# Minibinder variants against a phage protein

The target was a phage protein with this sequence: MMYTAVHLCPDGGVIRHPDTQEVANIQIGDFDSMDDAIQQACLDLKCTQMHNGTLTKGYGKGGFMVVPTQELEAV

The starting binder had this sequence: SSYSLEQIAEKVRRIAKENGAADIADEAVRILKNNHERGGLSPLKALVSLFIFFQKTEKGKEVYKDILNEVEQ

Folding the sequences together gives this model.
Amino acid sequence: MMYTAVHLCPDGGVIRHPDTQEVANIQIGDFDSMDDAIQQACLDLKCTQMHNGTLTKGYGKGGFMVVPTQELEAV
Amino acid sequence: SSYSLEQIAEKVRRIAKENGAADIADEAVRILKNNHERGGLSPLKALVSLFIFFQKTEKGKEVYKDILNEVEQ
């Protein structure tokens, strides 16, 4: 299944590009489980997993949320 | 995944009040709704993403801990 990392601003909000209204995200890749995708995202984004797929760049610096890419496309 | 967005929002507001953090409850709910409605996260994923918001203060950390305890029952 394809997974992506949704960018979270320092306040925790999802970021949308103002021109396209697309959710700011970075594709992680195709994995058999979310846990595998989270591990790869931590390596790729140089982040630490804090809780259930929430990744942080450090205290107060925002982070990412790893989700199946189809979750964003179903909107 | 049995919780609706409104059920989660109600928990956020109530538990924030119980922890003396009513002042941050409205902002937390606005972020929750934004992350679900505009960000495409399920209601539960939107709650998990509030980790970033609640980590800013010690009071927020306690609120988030209590919310997760209730949801995980």

All structures here were predicted, and every ranking came from a computed assessment of the interface rather than from a measurement.

## 1. Mutant I52F, Q55E

In the starting binder's third helix, Ile52 lay against target Gly12, Thr54 and Gly62, while the Gln55 backbone hydrogen-bonded to target Tyr59. With I52F and Q55E, the mutant ranked better and became the parent. Phe52 additionally reached target Leu8, Thr56 and Gly63, and Glu55 rested on Tyr59. The ring probably filled this glycine-rich surface more fully, although neither edit was tested alone.

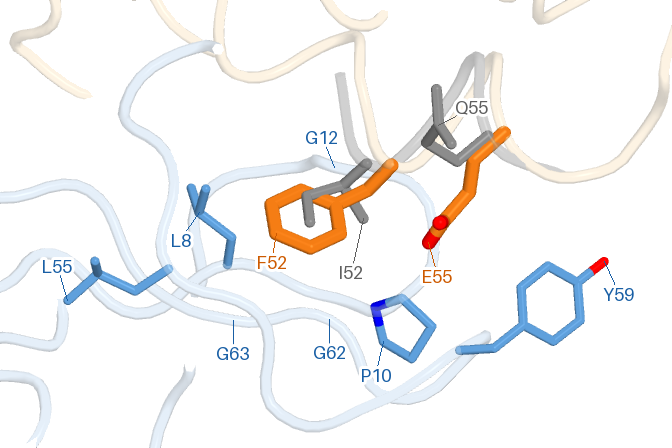
I52F and Q55E, with old side chains gray, new ones orange and target residues, including Leu8, Gly12 and Tyr59, blue. In every panel, a dashed line is a polar contact in that particular model; the text counts only contacts that most of the models share.

## 2. Mutant K45L, F53K

K45L and F53K altered helix 3, where Lys45 touched target Val67 and Phe53 grazed target Asp11 and Gly12. The pair ranked worse. Leu45 added target Met65 and Glu71, but binder Phe51 lost target Asn52. These contacts did not clearly explain the decline.

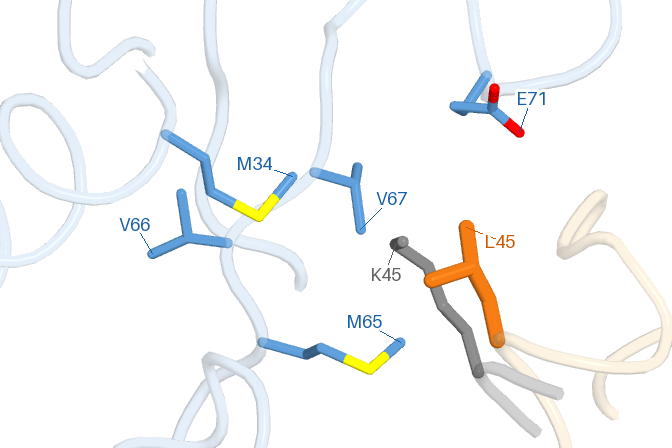
K45L beside target Met65, Val67 and Glu71.

## 3. Mutant N35R, F51E

N35R replaced a helix 2 asparagine hydrogen-bonded to the target backbone at Gly12 and Val14, and F51E replaced a helix 3 ring lying on target Met50 and Asn52. This mutant ranked far worse, with no reliably predicted binding mode. Losing either the hydrogen bonds or the aromatic contact could have been responsible.

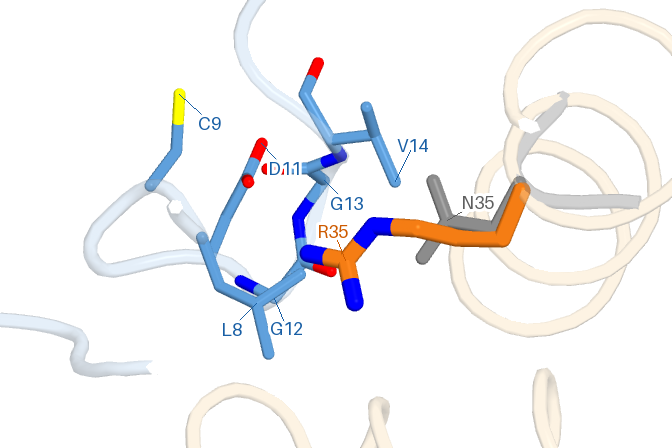
N35R laid onto the parent's pose, near target Gly12 and Val14.

## 4. Mutant L41R, Y64W

The binder's loop residue Leu41 touched target Val14, and Tyr64 in helix 4 hydrogen-bonded to target Asn52. Combining L41R with Y64W gave a far worse ranking, and the binder's placement became uncertain. Arginine may have suited the nonpolar valine poorly, though the tryptophan could also have contributed.

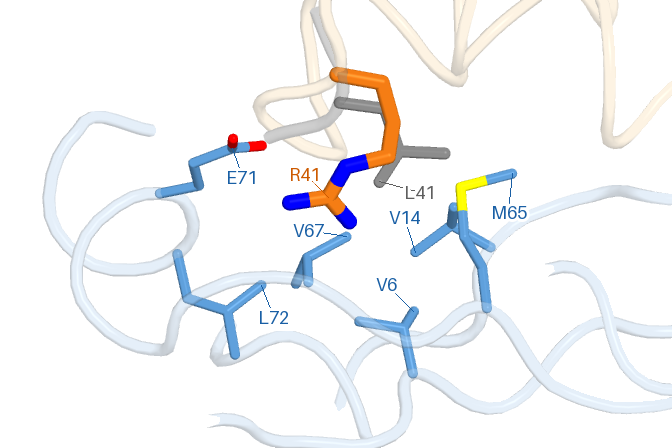
L41R near target Val14, Met65 and Val67.

## 5. Mutant I31R, R38K, F52L

I31R and R38K changed helix 2, where Ile31 touched target Asp11 and Arg38 hydrogen-bonded to target Gln21 and, through its backbone, Arg16. F52L removed the ring over the target's glycines. The mutant ranked far worse and yielded no trustworthy complex, leaving the cause unresolved.

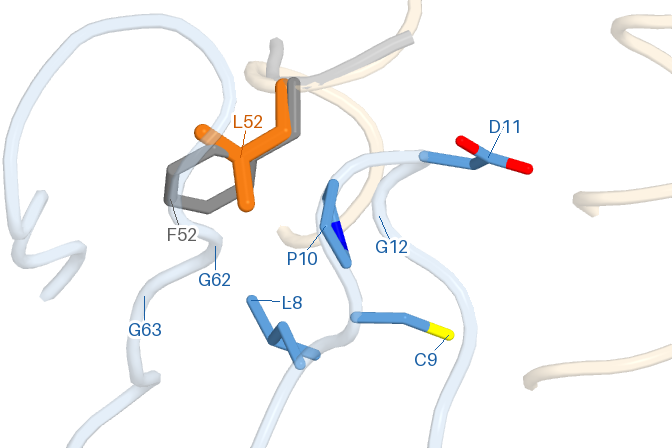
F52L near target Leu8, Gly12 and Gly62.

## 6. Mutant F52Y, Y64W

F52Y added a hydroxyl to the ring against target Thr54 and Thr56, while Y64W replaced the hydrogen-bond partner of target Asn52. The result ranked worse. Tyr52 bonded to the backbone of target Leu55 but lost Thr56, and Trp64 merely brushed target His51. The new bond apparently did not offset the losses.

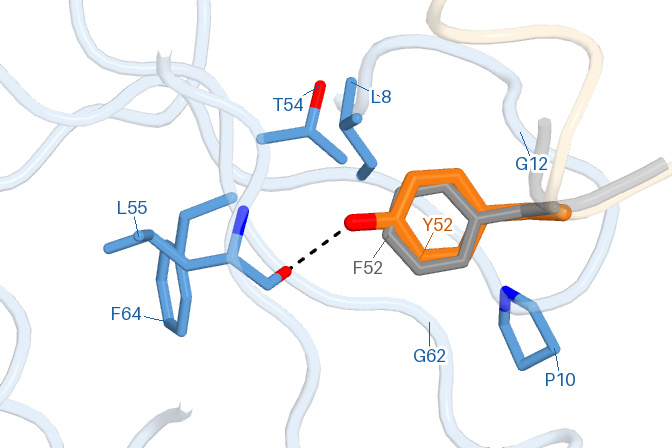
F52Y beside target Thr54, Leu55 and Gly62.

## 7. Mutant G39Y, S49L, F52V

G39Y enlarged a helix 2 glycine that skimmed target Val14, Arg16, Val23 and Leu72. S49L and F52V changed helix 3 residues touching target Leu8. Together they ranked far worse, and the binder could not be placed with confidence. Crowding at the small residues or loss of the ring might explain this.

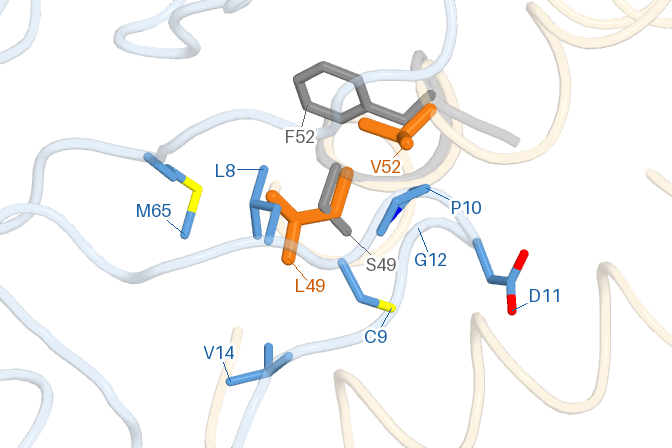
F52V and S49L near target Leu8, Gly12 and Met65.

## 8. Mutant K56S, L68K

The backbone of binder Lys56 in helix 3 hydrogen-bonded to target Tyr59, and Leu68 in helix 4 grazed target Asn52. K56S with L68K left the ranking essentially unchanged, so the parent was retained. Ser56 kept the bond, which needs no particular side chain, and Lys68 remained peripheral.

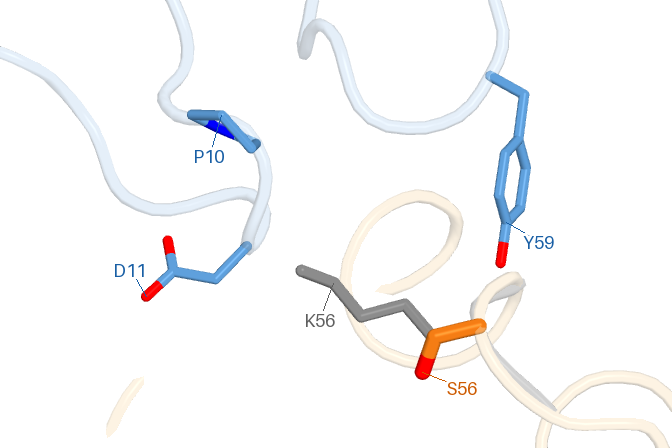
K56S near target Asp11 and Tyr59.

## 9. Mutant I31R, F51E

I31R and F51E introduced charges where Ile31 met target Asp11 and Phe51 met target Met50 and Asn52. The mutant ranked worse. Arg31 formed a salt bridge with Asp11, while Glu51 retained only Met50. Trading a ring for a carboxylate beside methionine plausibly cost more than the bridge supplied.

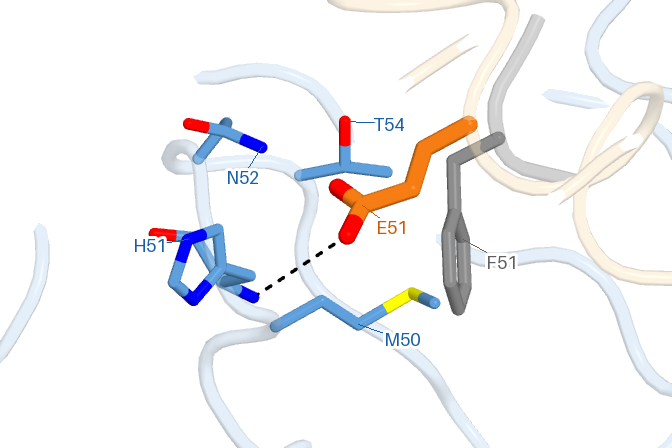
F51E beside target Met50 and Asn52.

## 10. Mutant V48H, F52N

In helix 3, Val48 contacted target Asn52 and Met65, and Phe52 covered the target's glycine-rich patch. With V48H and F52N, the design ranked far worse. His48 touched target His51 and Asn52, but the binder's new Asn52 scarcely reached the patch, suggesting that a small polar group could not replace the ring.

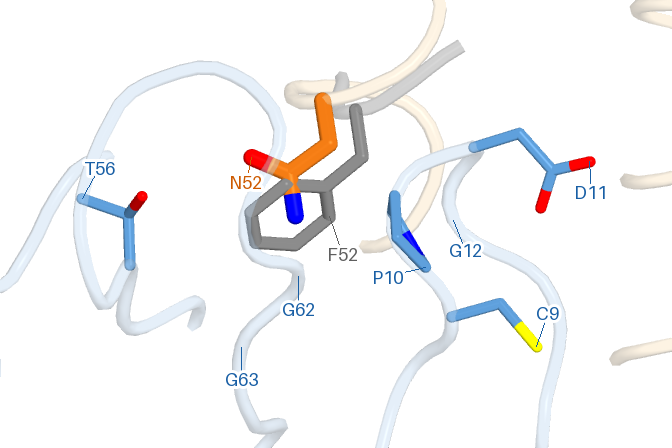
F52N near target Gly12, Thr56 and Gly62.

## 11. Mutant F51Y, Y64W

F51Y modified the ring on target Met50 and Asn52, and Y64W replaced the tyrosine bonded to that same asparagine. The mutant ranked about level with the parent and was not kept. Tyr51 preserved the ring's contacts, while Trp64 lost the hydrogen bond. That bond thus seemed dispensable, pointing toward L41R and F52Y as the liabilities in mutants 4 and 6.

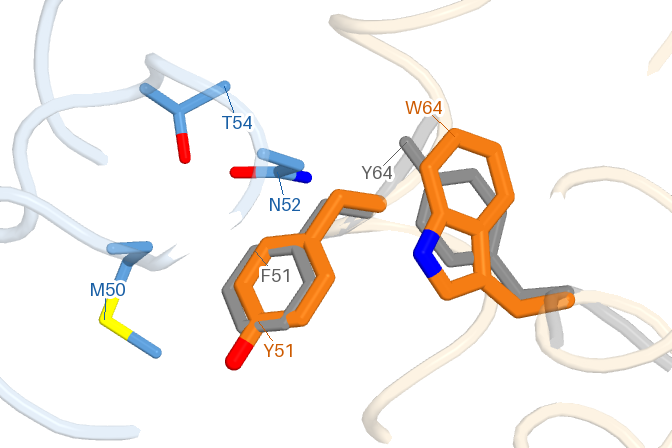
F51Y and Y64W beside target Met50, Asn52 and Thr54.

## 12. Mutant G40L, E55F

G40L replaced a loop glycine lightly touching target Glu71, Leu72 and Val75, and E55F replaced the glutamate on target Tyr59. This combination ranked worse. Leu40 settled against Leu72, but Phe55 found no stable partner and binder Lys56 lost its bond to Tyr59. Reduced loop flexibility may also have mattered.

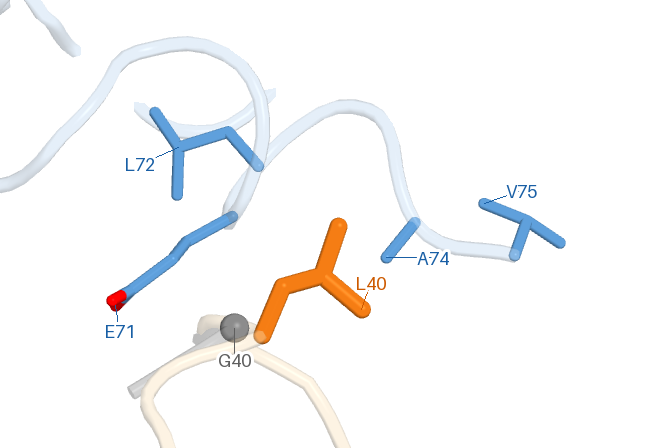
G40L near target Glu71, Leu72 and Val75.

## 13. Mutant N35S, R38D, E55V

Binder Asn35 bonded to the target backbone, Arg38 engaged target Arg16 and Gln21, and Glu55 touched target Tyr59. The N35S, R38D and E55V mutant ranked far worse, with no dependable pose. Although aspartate might complement Arg16, serine was perhaps too short to reproduce the asparagine's bonds.

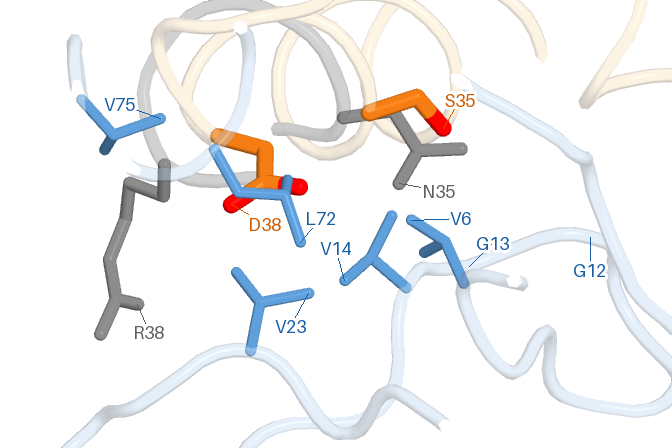
N35S and R38D laid onto the parent's pose, near target Gly12, Val14 and Val23.

## 14. Mutant N35A, F51V

N35A removed the amide bonded to target Gly12 and Val14, and F51V shrank the side chain on target Met50 and Asn52. The ranking was far worse. Val51 touched target Met50 and Thr54, Ala35 only grazed Val14, and binder Ile31 and Leu41 lost their packing. This suggested, without isolating it, an anchoring role for Asn35.

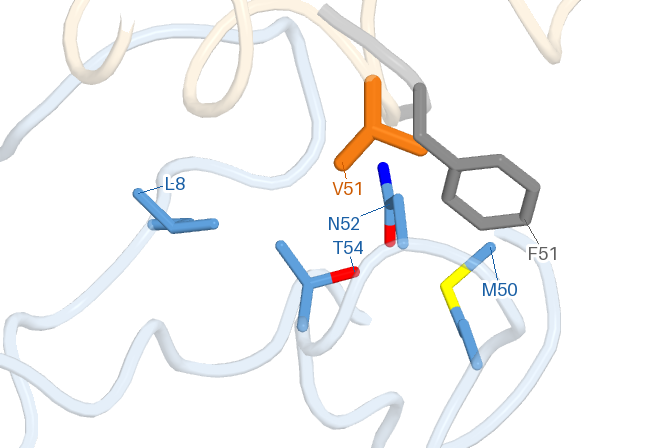
F51V beside target Met50 and Thr54.

## 15. Mutant G39V, K45L

Binder Gly39 sat close to target Val14 and Val23, and Lys45 lay on target Val67. G39V with K45L ranked far worse. Val39 pressed against Val14 and Val23, and Leu45 again added target Met65 and Glu71. However, binder Leu41 lost Val14 and Phe52 lost target Gly12, so bulk at position 39 may have displaced the binder.

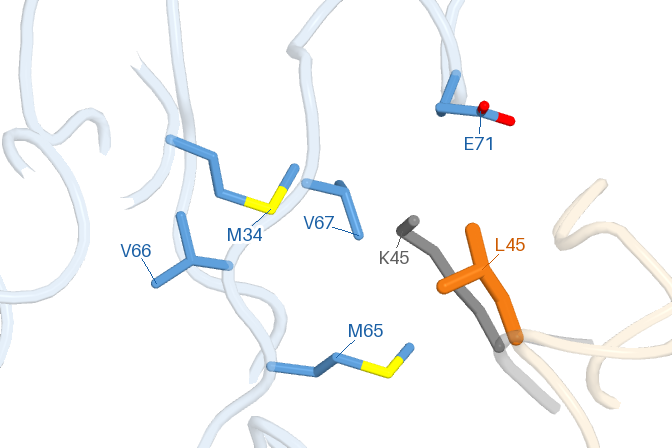
K45L near target Met65, Val67 and Glu71.

## 16. Mutant V48Y, F51H, F53I

V48Y, F51H and F53I all fell in helix 3. Val48 had touched target Asn52 and Met65, Phe51 had touched target Met50 and Asn52, and Phe53 had skimmed target Asp11 and Gly12. The mutant ranked far better and became the parent.

Tyr48 lay against target His51 and hydrogen-bonded to target Asn52. Binder His51 contacted target Met50 and His51, Phe52 gained target Asp11 and Met50, and Ile53 stayed marginal. Tyrosine's combination of ring and hydroxyl probably suited this partly polar strand and loop, but the credit belonged to the edits jointly.

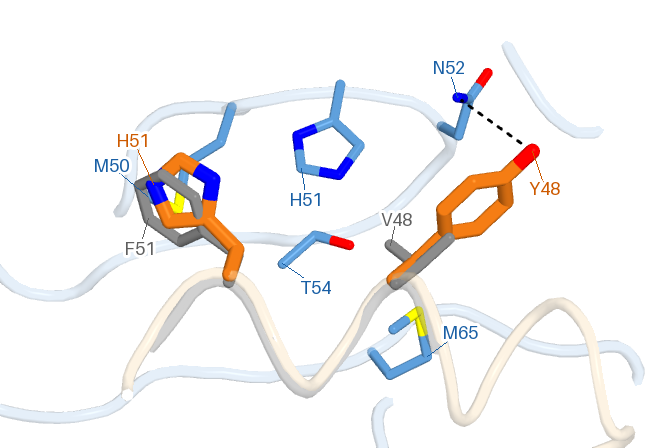
V48Y and F51H beside target Met50, His51 and Asn52.

## 17. Mutant S42K, E55L

S42K changed a loop serine with no persistent target contact, and E55L changed the glutamate on target Tyr59. Ranking better, this mutant became the next parent. Lys42 formed a salt bridge with target Glu71, Leu55 met target Met50, and binder Leu41 gained target Met65. Charge pairing, hydrophobic packing or both could have helped.

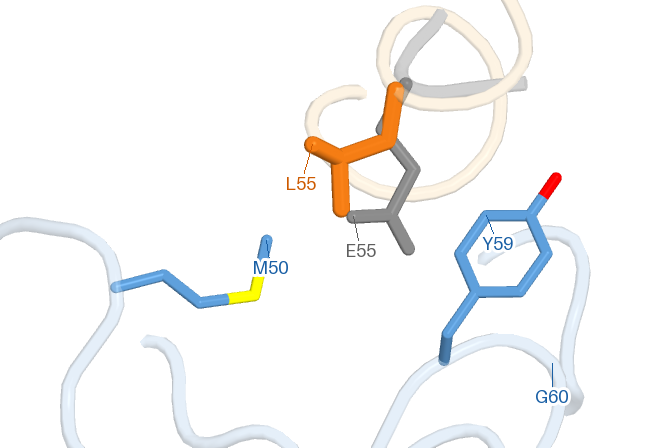
E55L near target Met50 and Tyr59.

## 18. Mutant Y48H, F52N, L68N

Y48H, F52N and L68N replaced, respectively, the tyrosine bonded to target Asn52, the ring on the glycine-rich patch and a leucine touching target His51. The mutant ranked far worse. His48 lost the tyrosine's bond but made a backbone bond to target Thr54, and binder Asn52 bonded to the target backbone at Pro10 and Lys61. These polar contacts apparently could not replace broad aromatic packing.

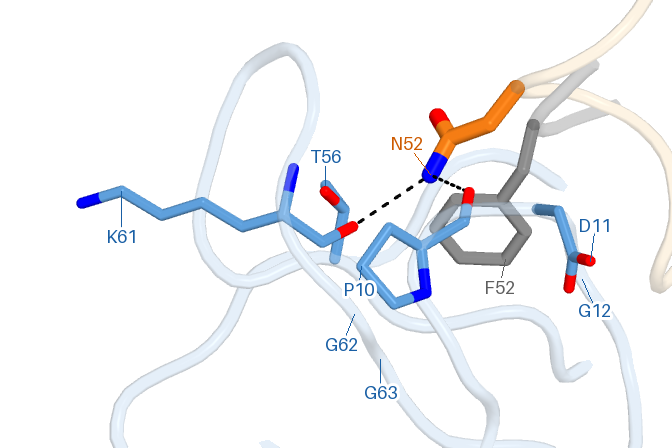
F52N near target Pro10, Gly12 and Lys61.

## What the target favored

Mutant 17 was the best design overall, with this sequence: SSYSLEQIAEKVRRIAKENGAADIADEAVRILKNNHERGGLKPLKALYSLHFIFLKTEKGKEVYKDILNEVEQ

It carried S42K, V48Y, F51H, I52F, F53I and Q55L, ranked far better than the start and had a confidently predicted interface.

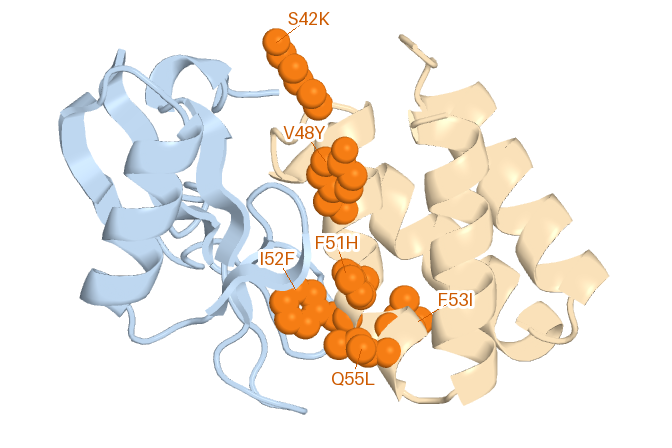
The final complex, with the target pale blue, the binder pale orange and side chains differing from the start as orange spheres.

The predictions favored a binder with phenylalanine at position 52, covering target Leu8, Thr54 and the nearby glycines, and asparagine at 35, bonding to the target backbone at Gly12 and Val14. They also favored tyrosine at 48 against target His51 and Asn52, and a ring at 51 and leucine at 55 against target Met50. Around these, binder Leu41 supplied nonpolar packing, Lys42 paired with target Glu71, Lys45 lay along target Met65 and Val67, and Arg38 contacted target Arg16.

Designs ranked worse when they replaced Asn35, Lys45 or Phe52, enlarged Gly39 or Gly40, or placed arginine at 41 or glutamate at 51. Because every mutant combined edits, these single-position preferences remained inferences about predicted binding.